Biochemist: An arginine juts from a strand at this site on ornithine carbamoyltransferase from Burkholderiales, near a largely hydrophobic surface. We start with a 63-residue minibinder.

Target: MSPASRPRPPAPASHRTEEEQALLARAKALQRDAAQLPKPLLGKRLGLMSAAPDSEDAQLFRQAAQELGAHVALIPAATEPLEGDADPLPGVGRLLGRLYDAVECQGLSEAVVNDLAAVARIPIYAGLAGHGHAIFRLARAWQTSAPLIQRRHWLVQATLLATLS

Starting binder: MDLLEIVIEAGLNELLEGLEQGESVEKAEEILESIIEEARSSGNYTDFVEEIVDEIKEVLRRR

A model of the two together, with the target as the first chain:
Amino acid sequence: MSPASRPRPPAPASHRTEEEQALLARAKALQRDAAQLPKPLLGKRLGLMSAAPDSEDAQLFRQAAQELGAHVALIPAATEPLEGDADPLPGVGRLLGRLYDAVECQGLSEAVVNDLAAVARIPIYAGLAGHGHAIFRLARAWQTSAPLIQRRHWLVQATLLATLS
Amino acid sequence: MDLLEIVIEAGLNELLEGLEQGESVEKAEEILESIIEEARSSGNYTDFVEEIVDEIKEVLRRR
């Protein structure tokens, strides 16, 4: 064990996997072709689980998905802990999978989102449109003149297309 | 309200809206039964939920 070695600091820019590169390439294609995009998510029903539907993050998700033709339904999430002995998450997951093609969860822990996804068998996003998601970092590193909010918009869309098609 | 109760109510509202927009009766019936099952098994089949369920069943009967 060498106390003199320094841990590598977190990378200042993402040099991530082929997945991140493919996602960014898809977002760049959306930037080029936005006005001519057919409705690739027409007929898809997406849930937006949020306690703050007027927030920037909720509006970003809704607008990004609606532009692709998806229906977005609000699930007004409470932030309170679960009560009682029975674990309600399996029931929640089963219903989400029956009702929606994917769900964006804003304000739920990653552990809860993972539990829901395992049961629902549909994409469940942990704050995809939020500042804590990896695509926010990609949006900031993306070298383009477009405003940050627009880069986030295209990256949300790229993610939806990658997971729902 | 807890998360399951929220999703039950959201699902019932979504089902009503879909029926107004002409979605399949057969699919709506399947989804309704799933919601009822979850509500009954979790103790969330309240008088409020029952009223909405009855409304959906009436819409389905007319379709």

Structural biologist: The structures and binding effects we discuss are model predictions, not experimental findings. Residues we mention below position 40 are the binder's, and the rest are the target's.

Biochemist: What about I to M at position 6, V to Q at 7 and E to R at 30?

Structural biologist: Predicted binding is greatly reduced. In the first helix, M6 keeps only P76, and polar Q7 leaves L95 and L96. In the second, R30 loses a backbone hydrogen bond to R98. The starting design remains the baseline.

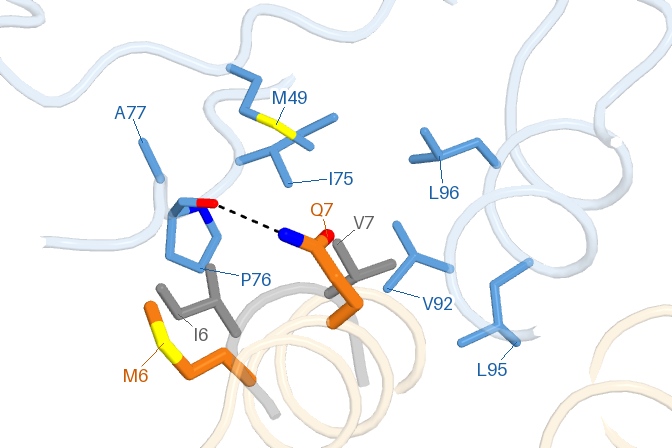
V to Q at 7 and I to M at 6 near target P76, L95 and L96, with old side chains gray, new ones orange and target residues blue. These views use one predicted model apiece and draw its polar contacts as dashes; the discussion ignores those that don't recur across predictions.

Biochemist: And A to V at position 10, E to D at 17 and G to A at 18?

Structural biologist: This design is predicted to bind more tightly and becomes the baseline. V10 offers I75 more hydrophobic surface, while D17 and A18, further along the first helix, graze R45. Any of them could contribute.

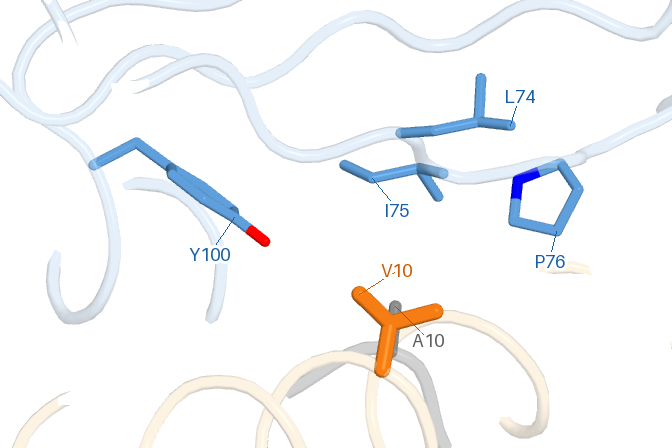
A to V at 10, with target I75 and P76.

Biochemist: Add I to N at position 6 and S to D at 34?

Structural biologist: The pair is predicted to be beneficial. N6 still rests against P76 and now hydrogen-bonds to its backbone. On the second helix, D34 turns a hydrogen bond with R98 into a salt bridge. Both mutations join the baseline.

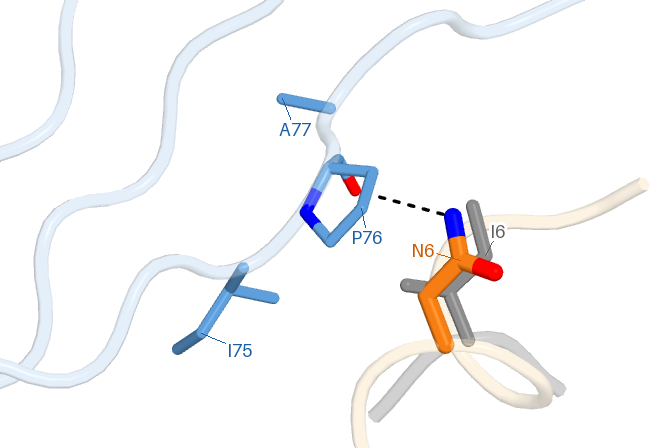
I to N at 6, with target P76.

Biochemist: How about V to I at position 10 with D to E at 17?

Structural biologist: Predicted binding is sharply reduced, so neither is kept. Each adds just one carbon, yet I10 moves from I75 to P76, and E17 lacks the salt bridge D17 makes with R45 in the baseline.

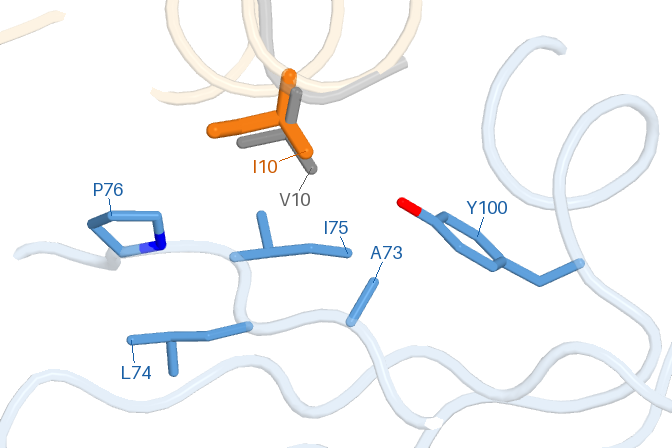
V to I at 10, with target I75 and P76.

Biochemist: Take V to A at position 10, E to K at 14 and D to E at 34.

Structural biologist: These are predicted to be very harmful together. A10 hardly reaches I75. K14 replaces a salt bridge to R45 with a nearby like charge, which probably repels it. E34 still pairs with R98.

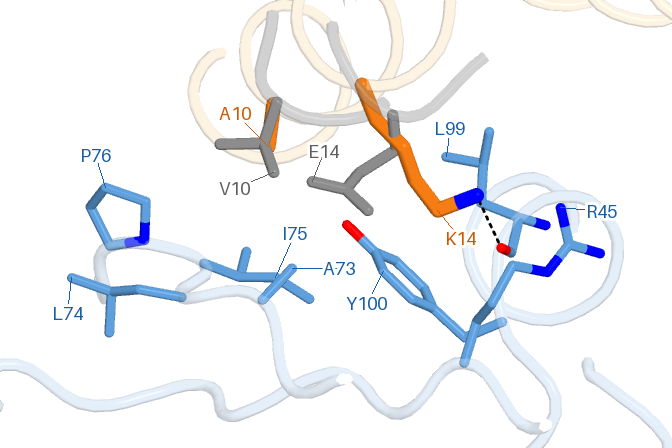
E to K at 14 and V to A at 10, with target R45, I75 and Y100.

Biochemist: What of E to A at position 14 and A to E at 18?

Structural biologist: This design is predicted to bind far more weakly. E18 forms a salt bridge with R45, but D17 loses its own, and small A14 gives up E14's contacts with H71, A73 and Y100. Moving the acid apparently does not replace that network.

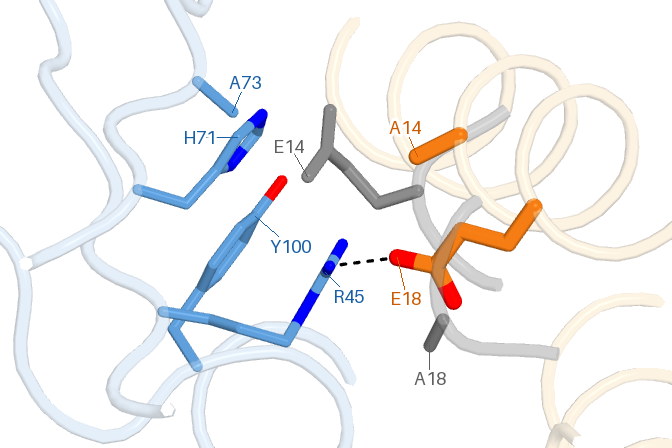
E to A at 14 and A to E at 18, with target R45, H71 and Y100.

Biochemist: Then N to V at position 6, E to V at 14 and A to G at 18?

Structural biologist: The set is predicted to be roughly neutral, and the baseline stays. V6 lies against I75 and P76, V14 against R45 and Y100, and G18 only brushes R45. Nonpolar packing may offset the lost hydrogen bonds and salt bridges.

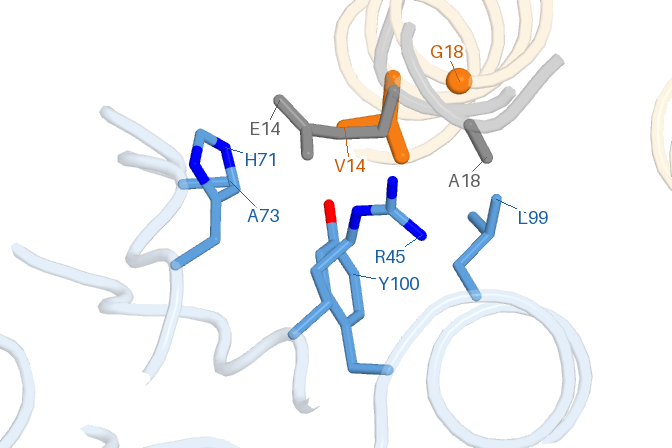
E to V at 14 and A to G at 18, with target R45 and Y100.

Biochemist: Consider L to H at position 4, I to V at 31 and E to Q at 38.

Structural biologist: Predicted binding is reduced. H4 retains P88, G91 and V92, though it is more polar than leucine, and V31 stays marginal to the interface. Uncharged Q38 loses the salt bridge to R94, one plausible cost.

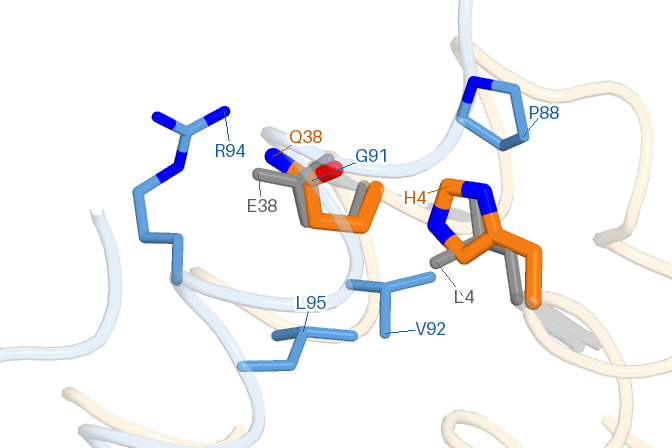
L to H at 4 and E to Q at 38, with target V92, R94 and L95.

Biochemist: And N to F at position 6, D to Y at 17 and I to S at 35?

Structural biologist: The combination is predicted to be strongly deleterious. F6 touches P76 but cannot hydrogen-bond through its side chain, and Y17 loses R45. S35 has little target contact, like the isoleucine it replaces.

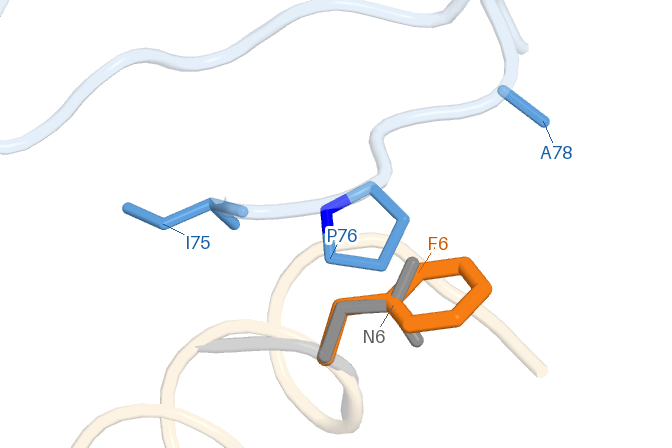
N to F at 6, with target P76.

Biochemist: What about V to I at position 10 with E to S at 38?

Structural biologist: That is predicted to be harmful. I10 touches both I75 and P76, but L4, N6 and V7 each lose a contact, perhaps through crowding. S38 keeps L95 and loses the salt bridge to R94.

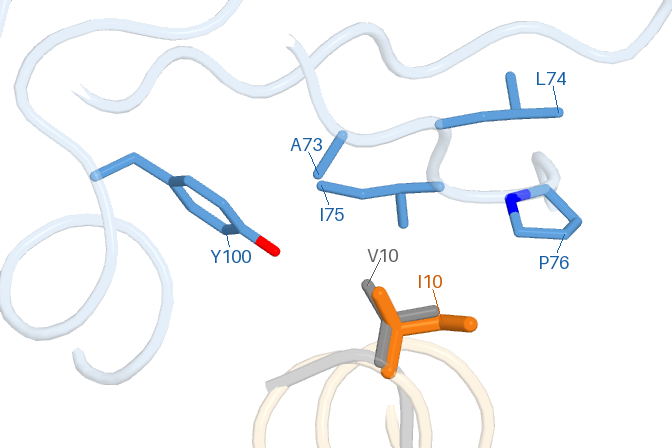
V to I at 10, with target I75 and P76.

Biochemist: Suppose V to A at position 7, E to L at 14 and I to S at 31.

Structural biologist: Predicted binding is much reduced. The binder shifts on the target, and A7 leaves V92, L95 and L96. L14 touches R45 and A73 without polar bonds, while S31 makes no lasting contact. Shrinking position 7 may remove a hydrophobic anchor.

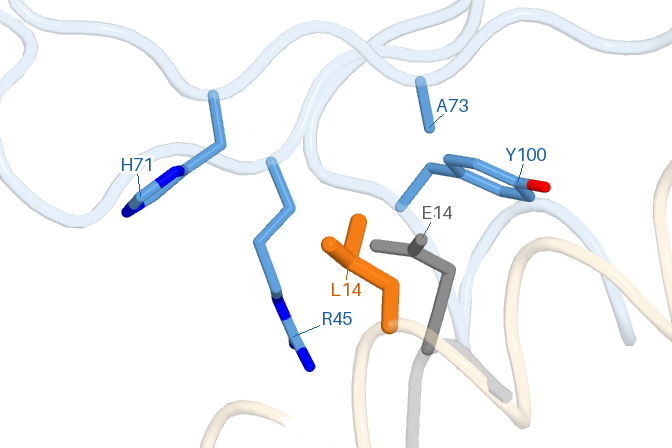
E to L at 14, with target R45 and A73.

Biochemist: How do L to W at position 3 and V to M at 10 fare?

Structural biologist: The design is predicted to bind more weakly. W3 reaches L116 and hydrogen-bonds to the P76 backbone, but N6 loses its bond there, and M10 trades I75 for P76. The extra bulk seems to disrupt the existing fit.

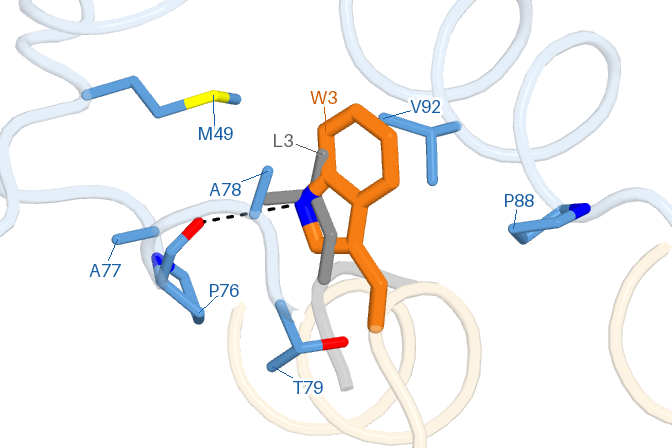
L to W at 3, with target M49, P76 and V92.

Biochemist: And L to A at position 4 with I to M at 31?

Structural biologist: They are predicted to be deleterious. A4 loses P88 and G91 and only skims V92. M31 settles against L99, but the salt bridges from E30 to R98 and E38 to R94 disappear.

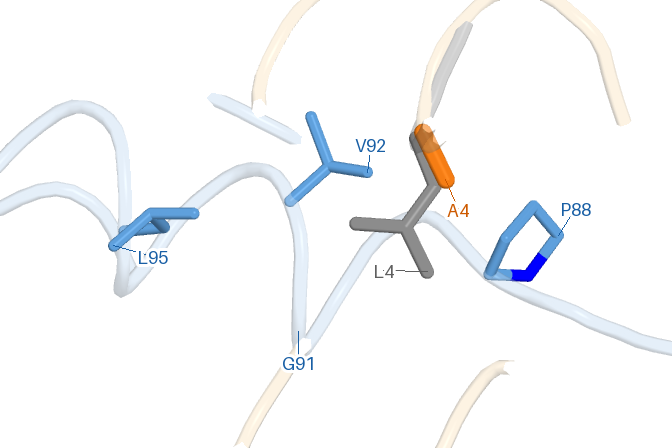
L to A at 4, with target P88, G91 and V92.

Biochemist: Take L to F at position 3, V to Y at 7 and D to E at 34.

Structural biologist: This design is predicted to bind much more weakly. F3 leaves M49 and V92. Y7 abandons L95 and L96 for the backbone around P76, which N6 no longer contacts. E34 preserves the R98 bridge, so the rings are the likelier cause.

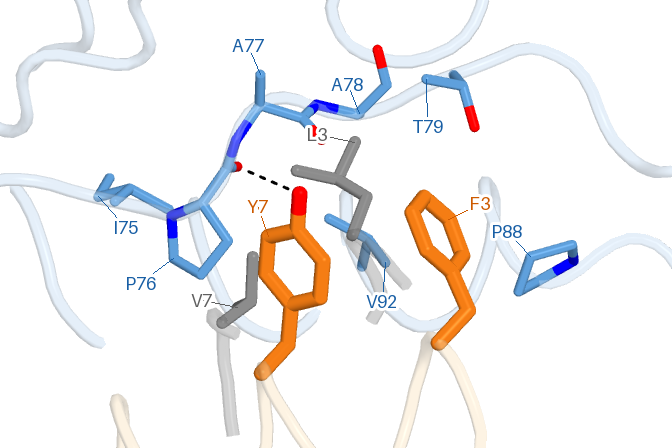
V to Y at 7 and L to F at 3, with target P76, A78 and V92.

Biochemist: What about D to A at position 17, E to S at 30 and E to D at 37?

Structural biologist: Predicted binding is essentially unchanged, and the baseline stands. A17 loses the R45 salt bridge, S30 holds R98 by a hydrogen bond instead of a charge pair, and position 37 stays clear of the target. E14 and D34 may suffice for those arginines.

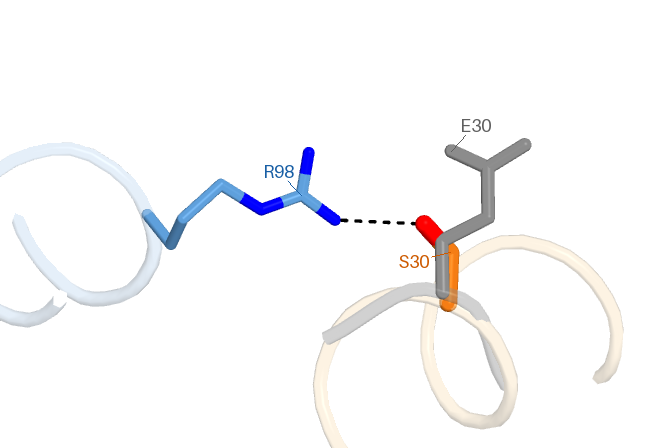
E to S at 30, with target R98.

Biochemist: And L to I at position 3 with E to D at 14?

Structural biologist: The pair is predicted to be harmful. I3 keeps M49 and V92 but swaps A77 for P88. D14 hydrogen-bonds to Y100 yet loses the R45 salt bridge and H71, probably because it is shorter.

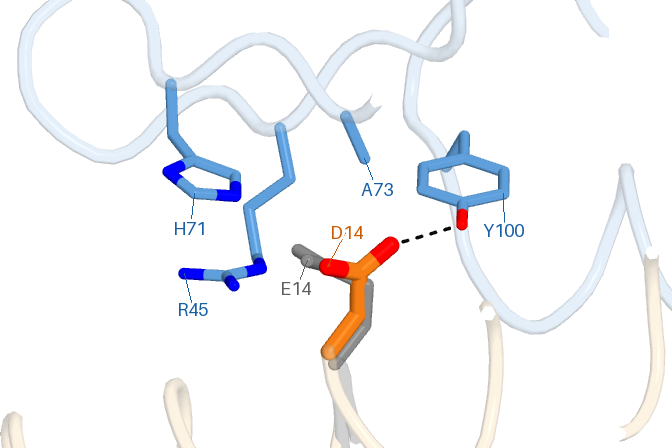
E to D at 14, with target R45, H71 and Y100.

Biochemist: Which design comes out best overall?

Structural biologist: The one carrying N6, V10, D17, A18 and D34. It is predicted to bind more tightly than the start, with a confidently modelled interface.

Final binder: MDLLENVIEVGLNELLDALEQGESVEKAEEILEDIIEEARSSGNYTDFVEEIVDEIKEVLRRR

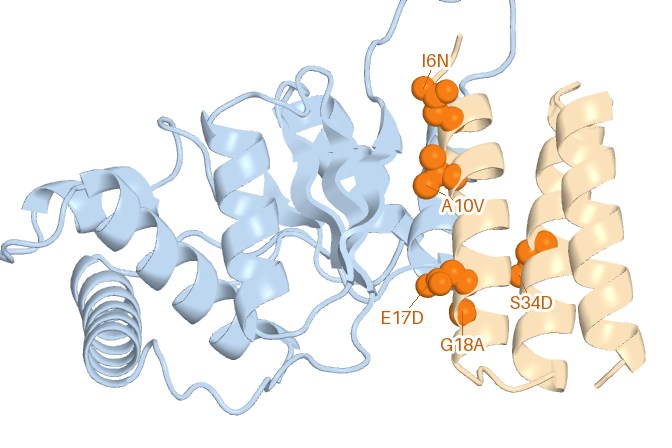
The final complex, with the target pale blue, the binder pale orange and side chains that differ from the start as orange spheres.

Biochemist: So what does this target want?

Structural biologist: The predictions favor a closely fitted aliphatic face: L3 against M49 and V92, L4 against P88, G91 and V92, V7 against V92, L95 and L96, and V10 against I75. Beside it, N6 suits the P76 backbone.

They also favor acids facing the arginines: E14 at R45, D34 at R98 and E38 at R94. The charges at 17 and 30 look dispensable, and valine at 6 and 14 is tolerated in one combination.

Since mutations come in groups, individual effects are inferences. Still, the predictions argue against aromatic rings at 3, 6 and 7, anything larger than valine at 10, alanine at 4 or 7, and positive charges facing R45 or R98.